Shaping a nanobody against a YokE-like PH domain

An aspartate stands out in this site, a charged residue on a strand where its neighbors are two phenylalanines, an isoleucine and a tyrosine. The target is a YokE-like PH domain-containing protein from Caryophanon, possibly just one domain of it, and the binder is a 115-residue nanobody. All structures and binding effects here are inferred by computation, not observed.

Target sequence: MFFLRKLQNERTLQRIYIGHGHPITRYRQSIAYSEAQVIQQHERILASIAVQLPEAIHRHMYGLLVATSERLLFITSSRHYGSFFDIYPYDTIEQLRTRRLKQTEIVLRFRRMEKVFIVSFVDERLSEFRQVIRAQMQPSS

Starting nanobody: QVQLVESGGGLVQAGGSLRLSCAASGFTIKDGNSYWYRQAPGKEREWVAAIASVRDRTEYADSVKGRFTISRDNAKNTVYLQMNSLKPEDTAVYYCYVNDFRHYWGQGTQVTVSA

Computed backbone of the complex, before any changes:
């Protein structure tokens, strides 16, 4: 039996969760929480981006939008509001779109609900992230 | 005002059952995804179960699969957690959490499972 625990250095985790060259400071606690408590032993991370919730929803809530082999996750941790994650099963997502206002946003649409995430670092990872989610939303045959 | 109120916690012997309720007011609970989390003393808050607004898709943490069942009664605007075959390690404060456009948390209800 094999499990990965605290074997990853910070540079590797930065690459996995937010991408090369992006500041890790605001996401370090969320990355640690994800590794320690959220990603299950059989789960693989397929793509991840750094996000922030809109200020109208919560000021200064930074987190990770993580697509795994099992599910889409929003993962957040802060000493101000604690640690938690949201689960978005792929088969409940009806639409994924990107919109460009003052900030670039990812919008997930469910039956009668939308979730909006502000993309913290706009680069090629956003396109790859969308591709992964769209592939996961399609039923396997 | 939006409010989530948990109830049904208590003391139970190992092997017993409890049913937790989470009643919502100020919004329609089926429009969001509903979750149960728990937190034991000295531990991080951990996810237990989820029920999606779409097709009532349910998911469970591996530690509770086969023992716990999450459900929703839309007429009562309430989410439930049926907990069977309880173990001492299930002892925790159980929190209802609903993800609509905002993140809503209940106050928690204590579950204590004695050996």
């Amino acid at each position: 039996m094999f499990f990965l625990r605290k074997l990853q250095n910070e540079r590797t985790l930065q690459r996995i969760y937010i991408g090369h060259g992006h500041p890790i400071t605001r996401y370090r606690q969320s990355i640690a929480y994800s590794e320690a408590q959220v990603i299950q032993q059989h789960e693989r991370i397929l793509a991840s981006i750094a996000v922030q919730l809109p200020e109208a929803i919560h000021r200064h809530m930074y987190g990770l939008l993580v697509a795994t082999s099992e599910r889409l996750l929003f993962i957040t941790s802060s000493r101000h509001y604690g640690s938690f994650f949201d689960i978005y099963p792929y088969d409940t997502i009806e639409q994924l779109r990107t919109r460009r206002l003052k900030q670039t946003e990812i919008v997930l649409r469910f039956r009668r609900m939308e979730k909006v995430f502000i993309v913290s670092f706009v680069d090629e990872r956003l396109s790859e992230f969308r591709q992964v989610i769209r592939a996961q939303m399609q039923p396997s045959s | 005002q939006v409010q989530l109120v948990e109830s049904g916690g208590g003391l139970v012997q190992a092997g017993g059952s409890l049913r937790l309720s989470c009643a919502a007011s100020g919004f329609t609970i089926k429009d969001g995804n509903s979750y149960w989390y728990r937190q034991a003393p000295g531990k991080e808050r951990e996810w237990v179960a989820a029920i999606a607004s779409v097709r009532d898709r349910t998911e469970y943490a591996d530690s509770v699969k086969g023992r716990f069942t999450i459900s929703r009664d839309n007429a009562k605007n309430t989410v439930y957690l049926q907990m069977n075959s309880l173990k001492p390690e299930d002892t925790a404060v159980y929190y209802c959490y609903v993800n609509d456009f905002r993140h809503y948390w209940g106050q928690g209800t204590q579950v204590t499972v004695s050996a």

Numbering runs sequentially along each chain, with no antibody scheme. The aspartate is the target's Asp86, and at the start the binder's Tyr97 and Asn99 hydrogen bond to it. The binder's Tyr35, Tyr37, Trp47 and Trp105 line the target's strand from Phe84 to Ile87, while CDR2 reaches the target's Pro89, Asp91 and Thr92. Each mutant makes one substitution in the binder and is compared with the running best, initially the starting design.

Binding after Val54 to Leu is predicted to be reduced. This CDR2 valine rests against the target's Thr92 and Arg111. With leucine the complex cannot be modelled reliably, so there are no new contacts to read. The longer side chain may be hard to accommodate, but that is a guess, and valine stays.

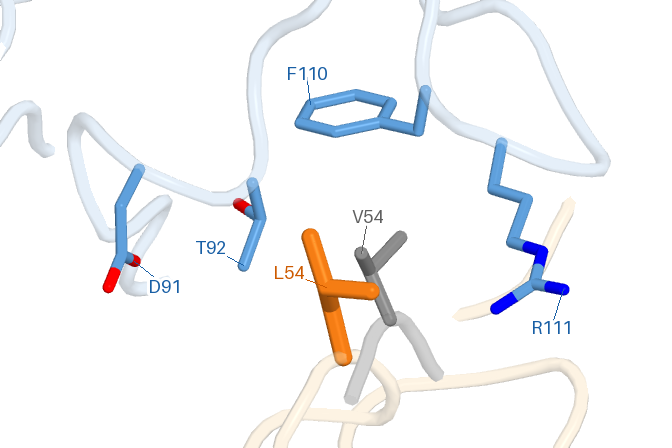
Val54 to Leu near the target's Asp91, Thr92, Phe110 and Arg111, with the old side chain in gray, the new one in orange and target residues in blue. These views use one predicted model apiece and draw its polar contacts as dashes; the discussion ignores those that don't recur across predictions.

Assuming the binder acquires Tyr97 to Ile, the complex is expected to be less stable. The tyrosine, at the base of CDR3, lies against the target's Phe84 and Asp86 and hydrogen bonds to the latter. The mutant yields no trustworthy binding arrangement. Isoleucine has neither a ring nor a hydroxyl, so it probably suits this mixed aromatic and acidic patch poorly. Tyrosine is retained.

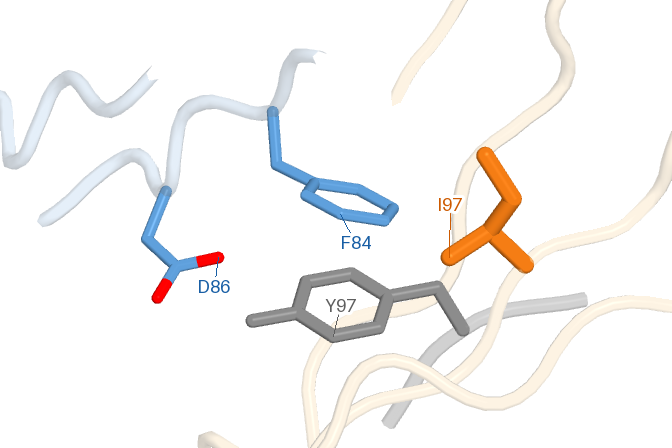
Tyr97 to Ile beside the target's Phe84 and Asp86.

Swapping Ala52 to Phe makes the nanobody a far stronger predicted binder. The CDR2 alanine only grazes the target's Thr92, whereas the phenyl ring settles against Ile87 and Pro89, plausibly covering nonpolar surface that a methyl group cannot reach. Elsewhere, the binder's Asp31 meets the target's Arg112, its Glu44 hydrogen bonds to Ser83, and its Val54 leaves Arg111. This mutant becomes the running best.

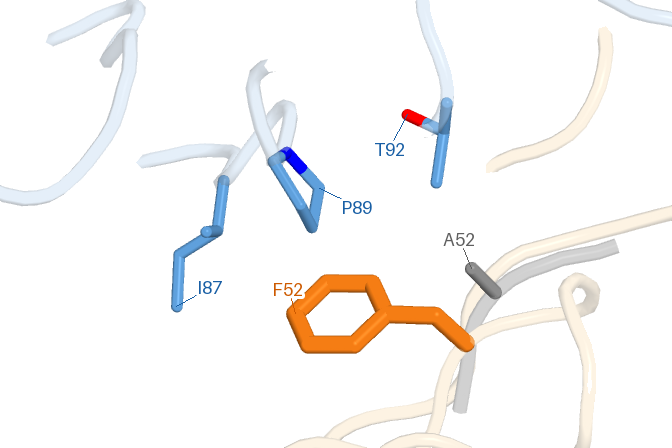
Ala52 to Phe with the target's Ile87, Pro89 and Thr92.

Predicted binding improves after Arg102 to Tyr. The CDR3 arginine has no lasting contact with the target, but the tyrosine leans on Ile57 in a target loop, and a ring is a natural partner for that hydrocarbon side chain. The binder's neighboring His103 also gains contact and a hydrogen bond with the target's His58. Tyr102 joins Phe52 in the running best.

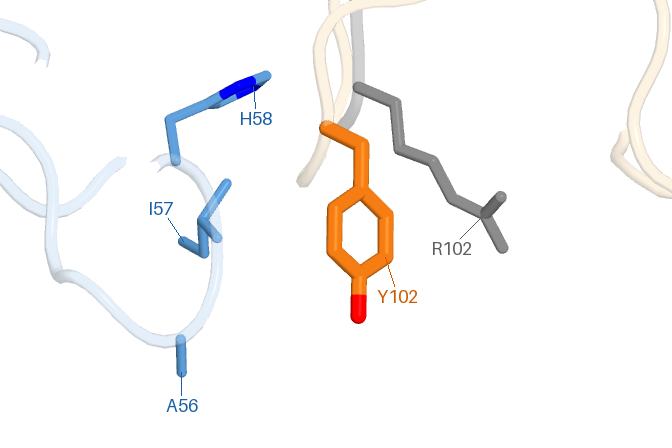
Arg102 to Tyr next to the target's Ala56, Ile57 and His58.

With Val54 to Phe, the modelled complex is less stable. Phenylalanine touches the target's Thr92 just as valine does, so the extra bulk finds no new partner, and the binder's adjacent Arg55 loses its salt bridge to the target's Asp91. Taken with the leucine result, this suggests that a larger side chain here disturbs CDR2. Valine stays again.

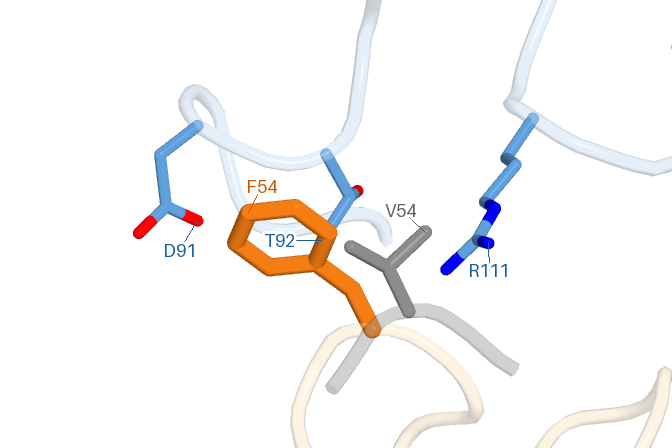
Val54 to Phe near the target's Asp91, Thr92 and Arg111.

Changing Asp31 to Pro leaves a much weaker predicted binder. The CDR1 aspartate sits against the target's Arg112, while proline merely brushes Met113. The substitution removes a negative charge near an arginine and also restricts the loop's backbone. Either could explain the drop, and the mutant is set aside.

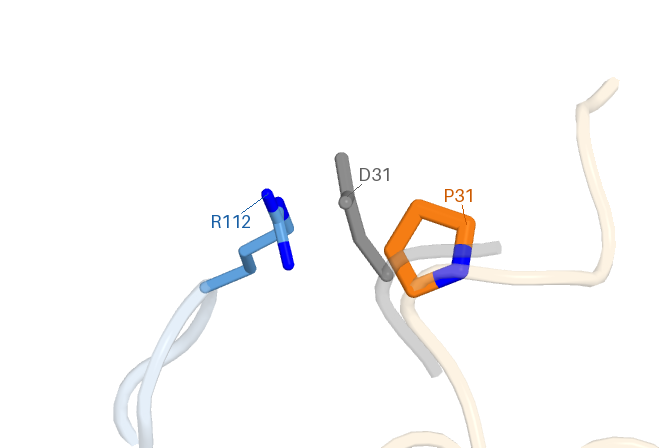
Asp31 to Pro beside the target's Arg112.

Binding after His103 to Tyr is computed to be about the same. This CDR3 histidine hydrogen bonds to the target's His58 and Asp86 and touches His58 and Phe84. Tyrosine gives up the hydrogen bonds, keeps Phe84 and adds Leu53 and Ile57. The added nonpolar contact may offset the lost polar ones, and the running best keeps histidine.

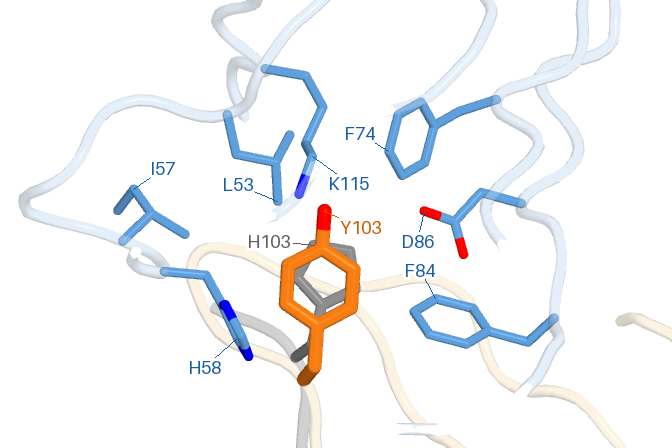
His103 to Tyr among the target's Leu53, Ile57, His58, Phe74, Phe84, Asp86 and Lys115.

If the binder takes Tyr35 to Trp, the complex is predicted to be far less stable. The CDR1 tyrosine fits against the target's Asp86 and Ile87 and hydrogen bonds to the backbone of Ile87. With tryptophan, the binder's placement becomes uncertain. A wider ring without the hydroxyl probably cannot reproduce that fit in the middle of the interface, so tyrosine remains.

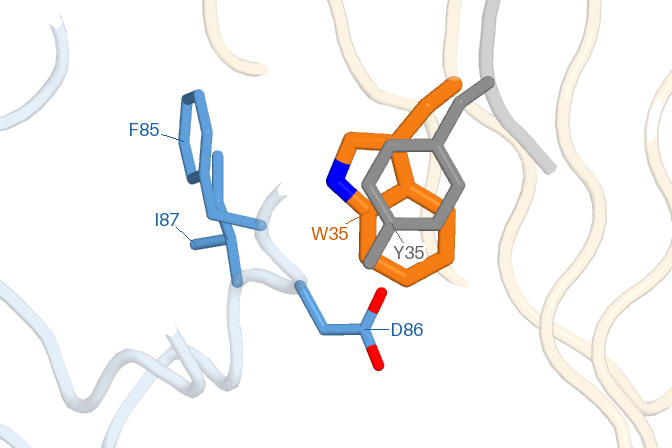
Tyr35 to Trp along the target's Phe85, Asp86 and Ile87.

Swapping Glu59 to Tyr gives a far weaker binder in the prediction. The CDR2 glutamate forms a salt bridge with the target's Arg71, which tyrosine trades for contact with Pro89. The binder's Arg57 loses its own contact with that proline, its Arg55 loses the salt bridge to Asp91, and its Arg45 loses a hydrogen bond to the backbone of the target's Ser83. The ring seems to displace a neighbor as well as break a charge pair. Glutamate is kept.

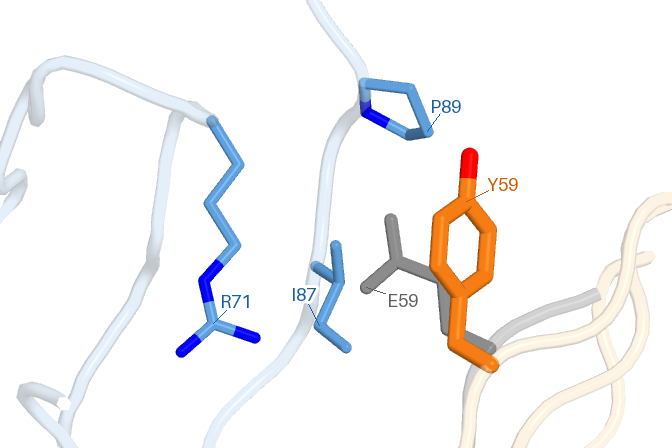
Glu59 to Tyr with the target's Arg71, Ile87 and Pro89.

Predicted binding is essentially unchanged after His103 to Gln. Glutamine preserves the hydrogen bond to the target's His58 and the contact with Phe84, but drops the bond to Asp86. Histidine, tyrosine and glutamine all touch Phe84 and fare alike, which suggests that this position needs no particular hydrogen bond. The running best does not change.

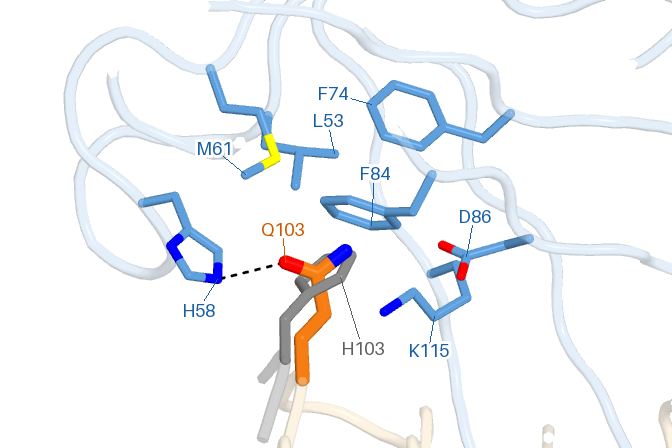
His103 to Gln among the target's Leu53, His58, Met61, Phe74, Phe84, Asp86 and Lys115.

Should the binder acquire Arg57 to His, the complex is expected to be less stable. The CDR2 arginine runs along the target's Pro89 and forms a salt bridge with Asp91. Histidine keeps only a faint contact with the proline, likely because it is shorter and mostly uncharged at neutral pH. Arginine stays.

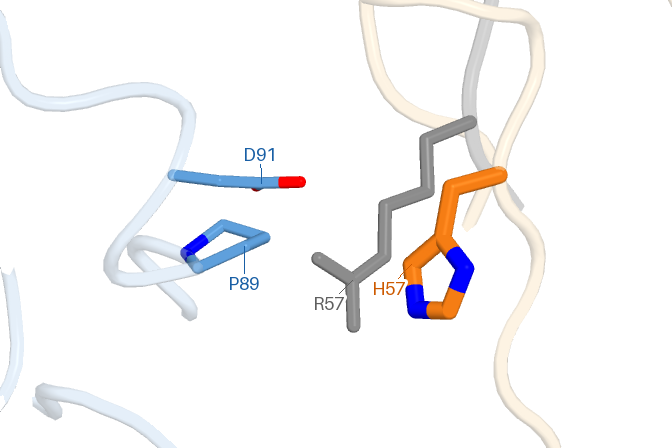
Arg57 to His near the target's Pro89 and Asp91.

Changing Phe52 to Asn weakens predicted binding. Asparagine still reaches the target's Pro89 but not Ile87, which the binder's Glu59 now touches. The binder also loses the contact of Arg57 with Pro89 and the hydrogen bonds from Arg45 to Ser83 and from His103 to His58. A small amide appears to be a poor cover for this nonpolar patch, and phenylalanine is retained.

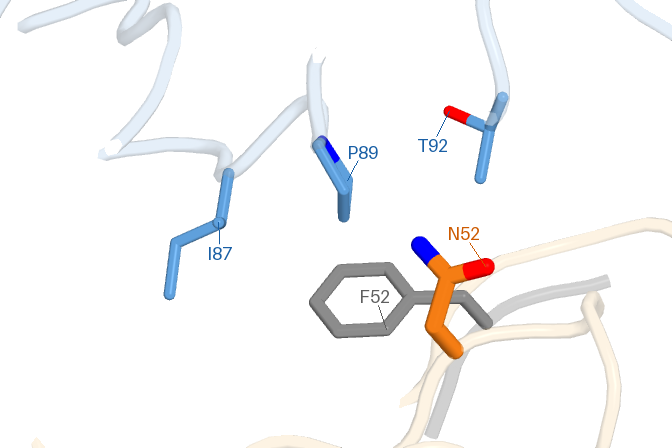
Phe52 to Asn with the target's Ile87, Pro89 and Thr92.

Binding after Phe52 to Tyr is predicted to fall sharply. Both rings contact the target's Ile87 and Pro89, and the only interaction lost is the one from the binder's Arg45 to the target's Ser83 backbone. The contacts do not explain so large a drop, though the hydroxyl may lack room or a partner. Phenylalanine remains in the running best.

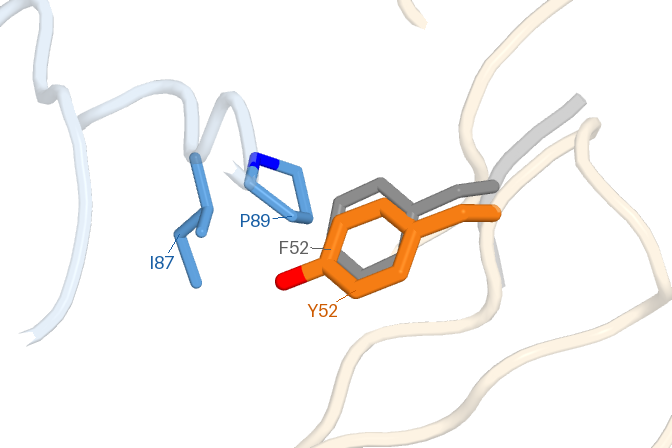
Phe52 to Tyr against the target's Ile87 and Pro89.

With Asn99 to Trp, the computed complex is much less stable. The CDR3 asparagine touches the target's Asp86 and hydrogen bonds to Tyr88. Tryptophan touches Asp86 and Lys115 but loses that bond, while the binder's His103 parts from the target's His58 and its Arg45 from Ser83. The bulky ring probably crowds a spot suited to a compact polar group, so asparagine stays.

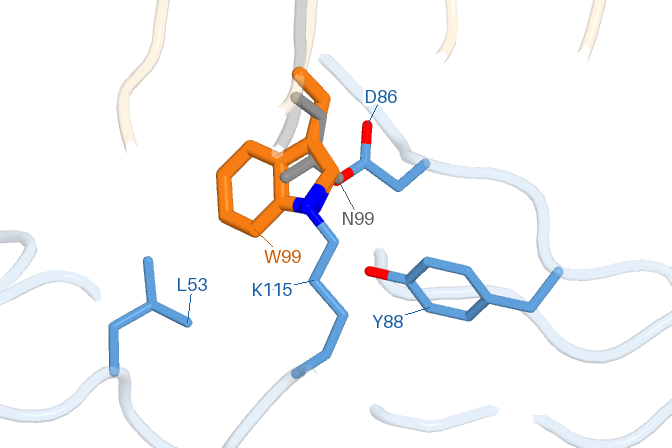
Asn99 to Trp among the target's Leu53, Asp86, Tyr88 and Lys115.

Swapping Asn33 to Asp makes the nanobody a stronger predicted binder. The CDR1 asparagine skims the target's Ile87, Tyr88 and Met113, and aspartate skims just Ile87 and Met113. The binder's His103 also loses its interactions with the target's His58 and Asp86, so the contacts do not account for the gain. Longer-range attraction to the target's Arg112 or Lys115 is conceivable, though no salt bridge appears. Asp33 is carried forward.

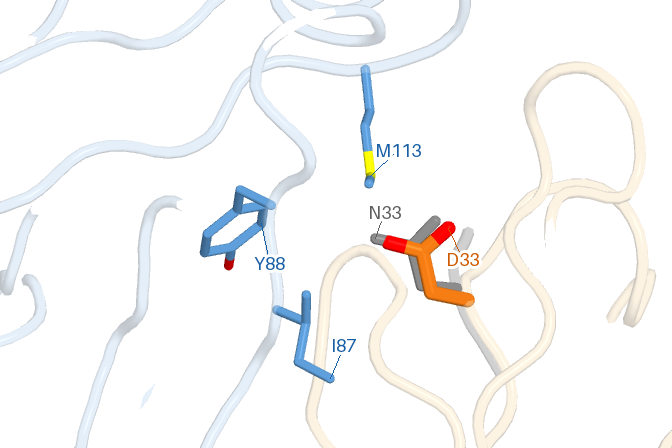
Asn33 to Asp near the target's Ile87, Tyr88 and Met113.

The best design overall combines Ala52 to Phe, Arg102 to Tyr and Asn33 to Asp. It is predicted to bind far better than the start, with a confidently modelled interface.

Final nanobody: QVQLVESGGGLVQAGGSLRLSCAASGFTIKDGDSYWYRQAPGKEREWVAAIFSVRDRTEYADSVKGRFTISRDNAKNTVYLQMNSLKPEDTAVYYCYVNDFYHYWGQGTQVTVSA

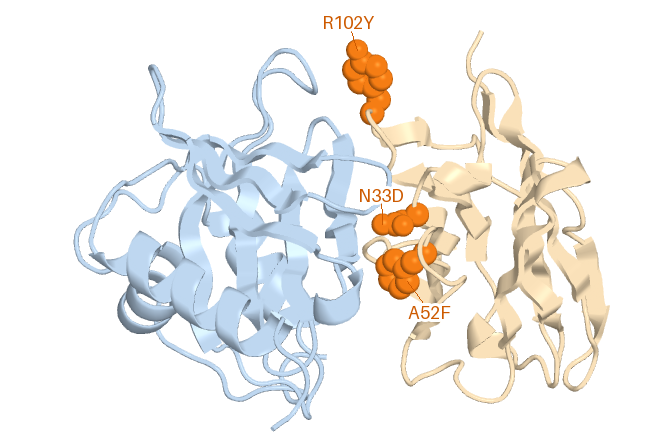
The whole final complex, with the target in pale blue, the binder in pale orange and the side chains that differ from the start as orange spheres.

For this target, the predictions favor a binder that covers the strand from Phe84 to Ile87 with aromatic side chains while giving Asp86 a hydrogen bond partner. The binder's Tyr35 and Tyr97 supply both rings and hydrogen bonds, supported by the untested Tyr37, Trp47 and Trp105. A compact, polar Asn99 suits the target's Asp86, Tyr88 and Lys115. Nonpolar spots to either side also take rings: phenylalanine at binder position 52 for the target's Ile87 and Pro89, and tyrosine at 102 for its Ile57.

Around that core, the predictions favor complementary charges, with the binder's Arg55 and Arg57 facing the target's Asp91, its Glu59 facing Arg71, and aspartates at 31 and 33 in CDR1. Binder position 103 tolerates histidine, tyrosine or glutamine. They disfavor extra bulk at 35, 54 and 99, a polar group at 52, isoleucine at 97, proline at 31, and giving up the salt bridges at 57 and 59.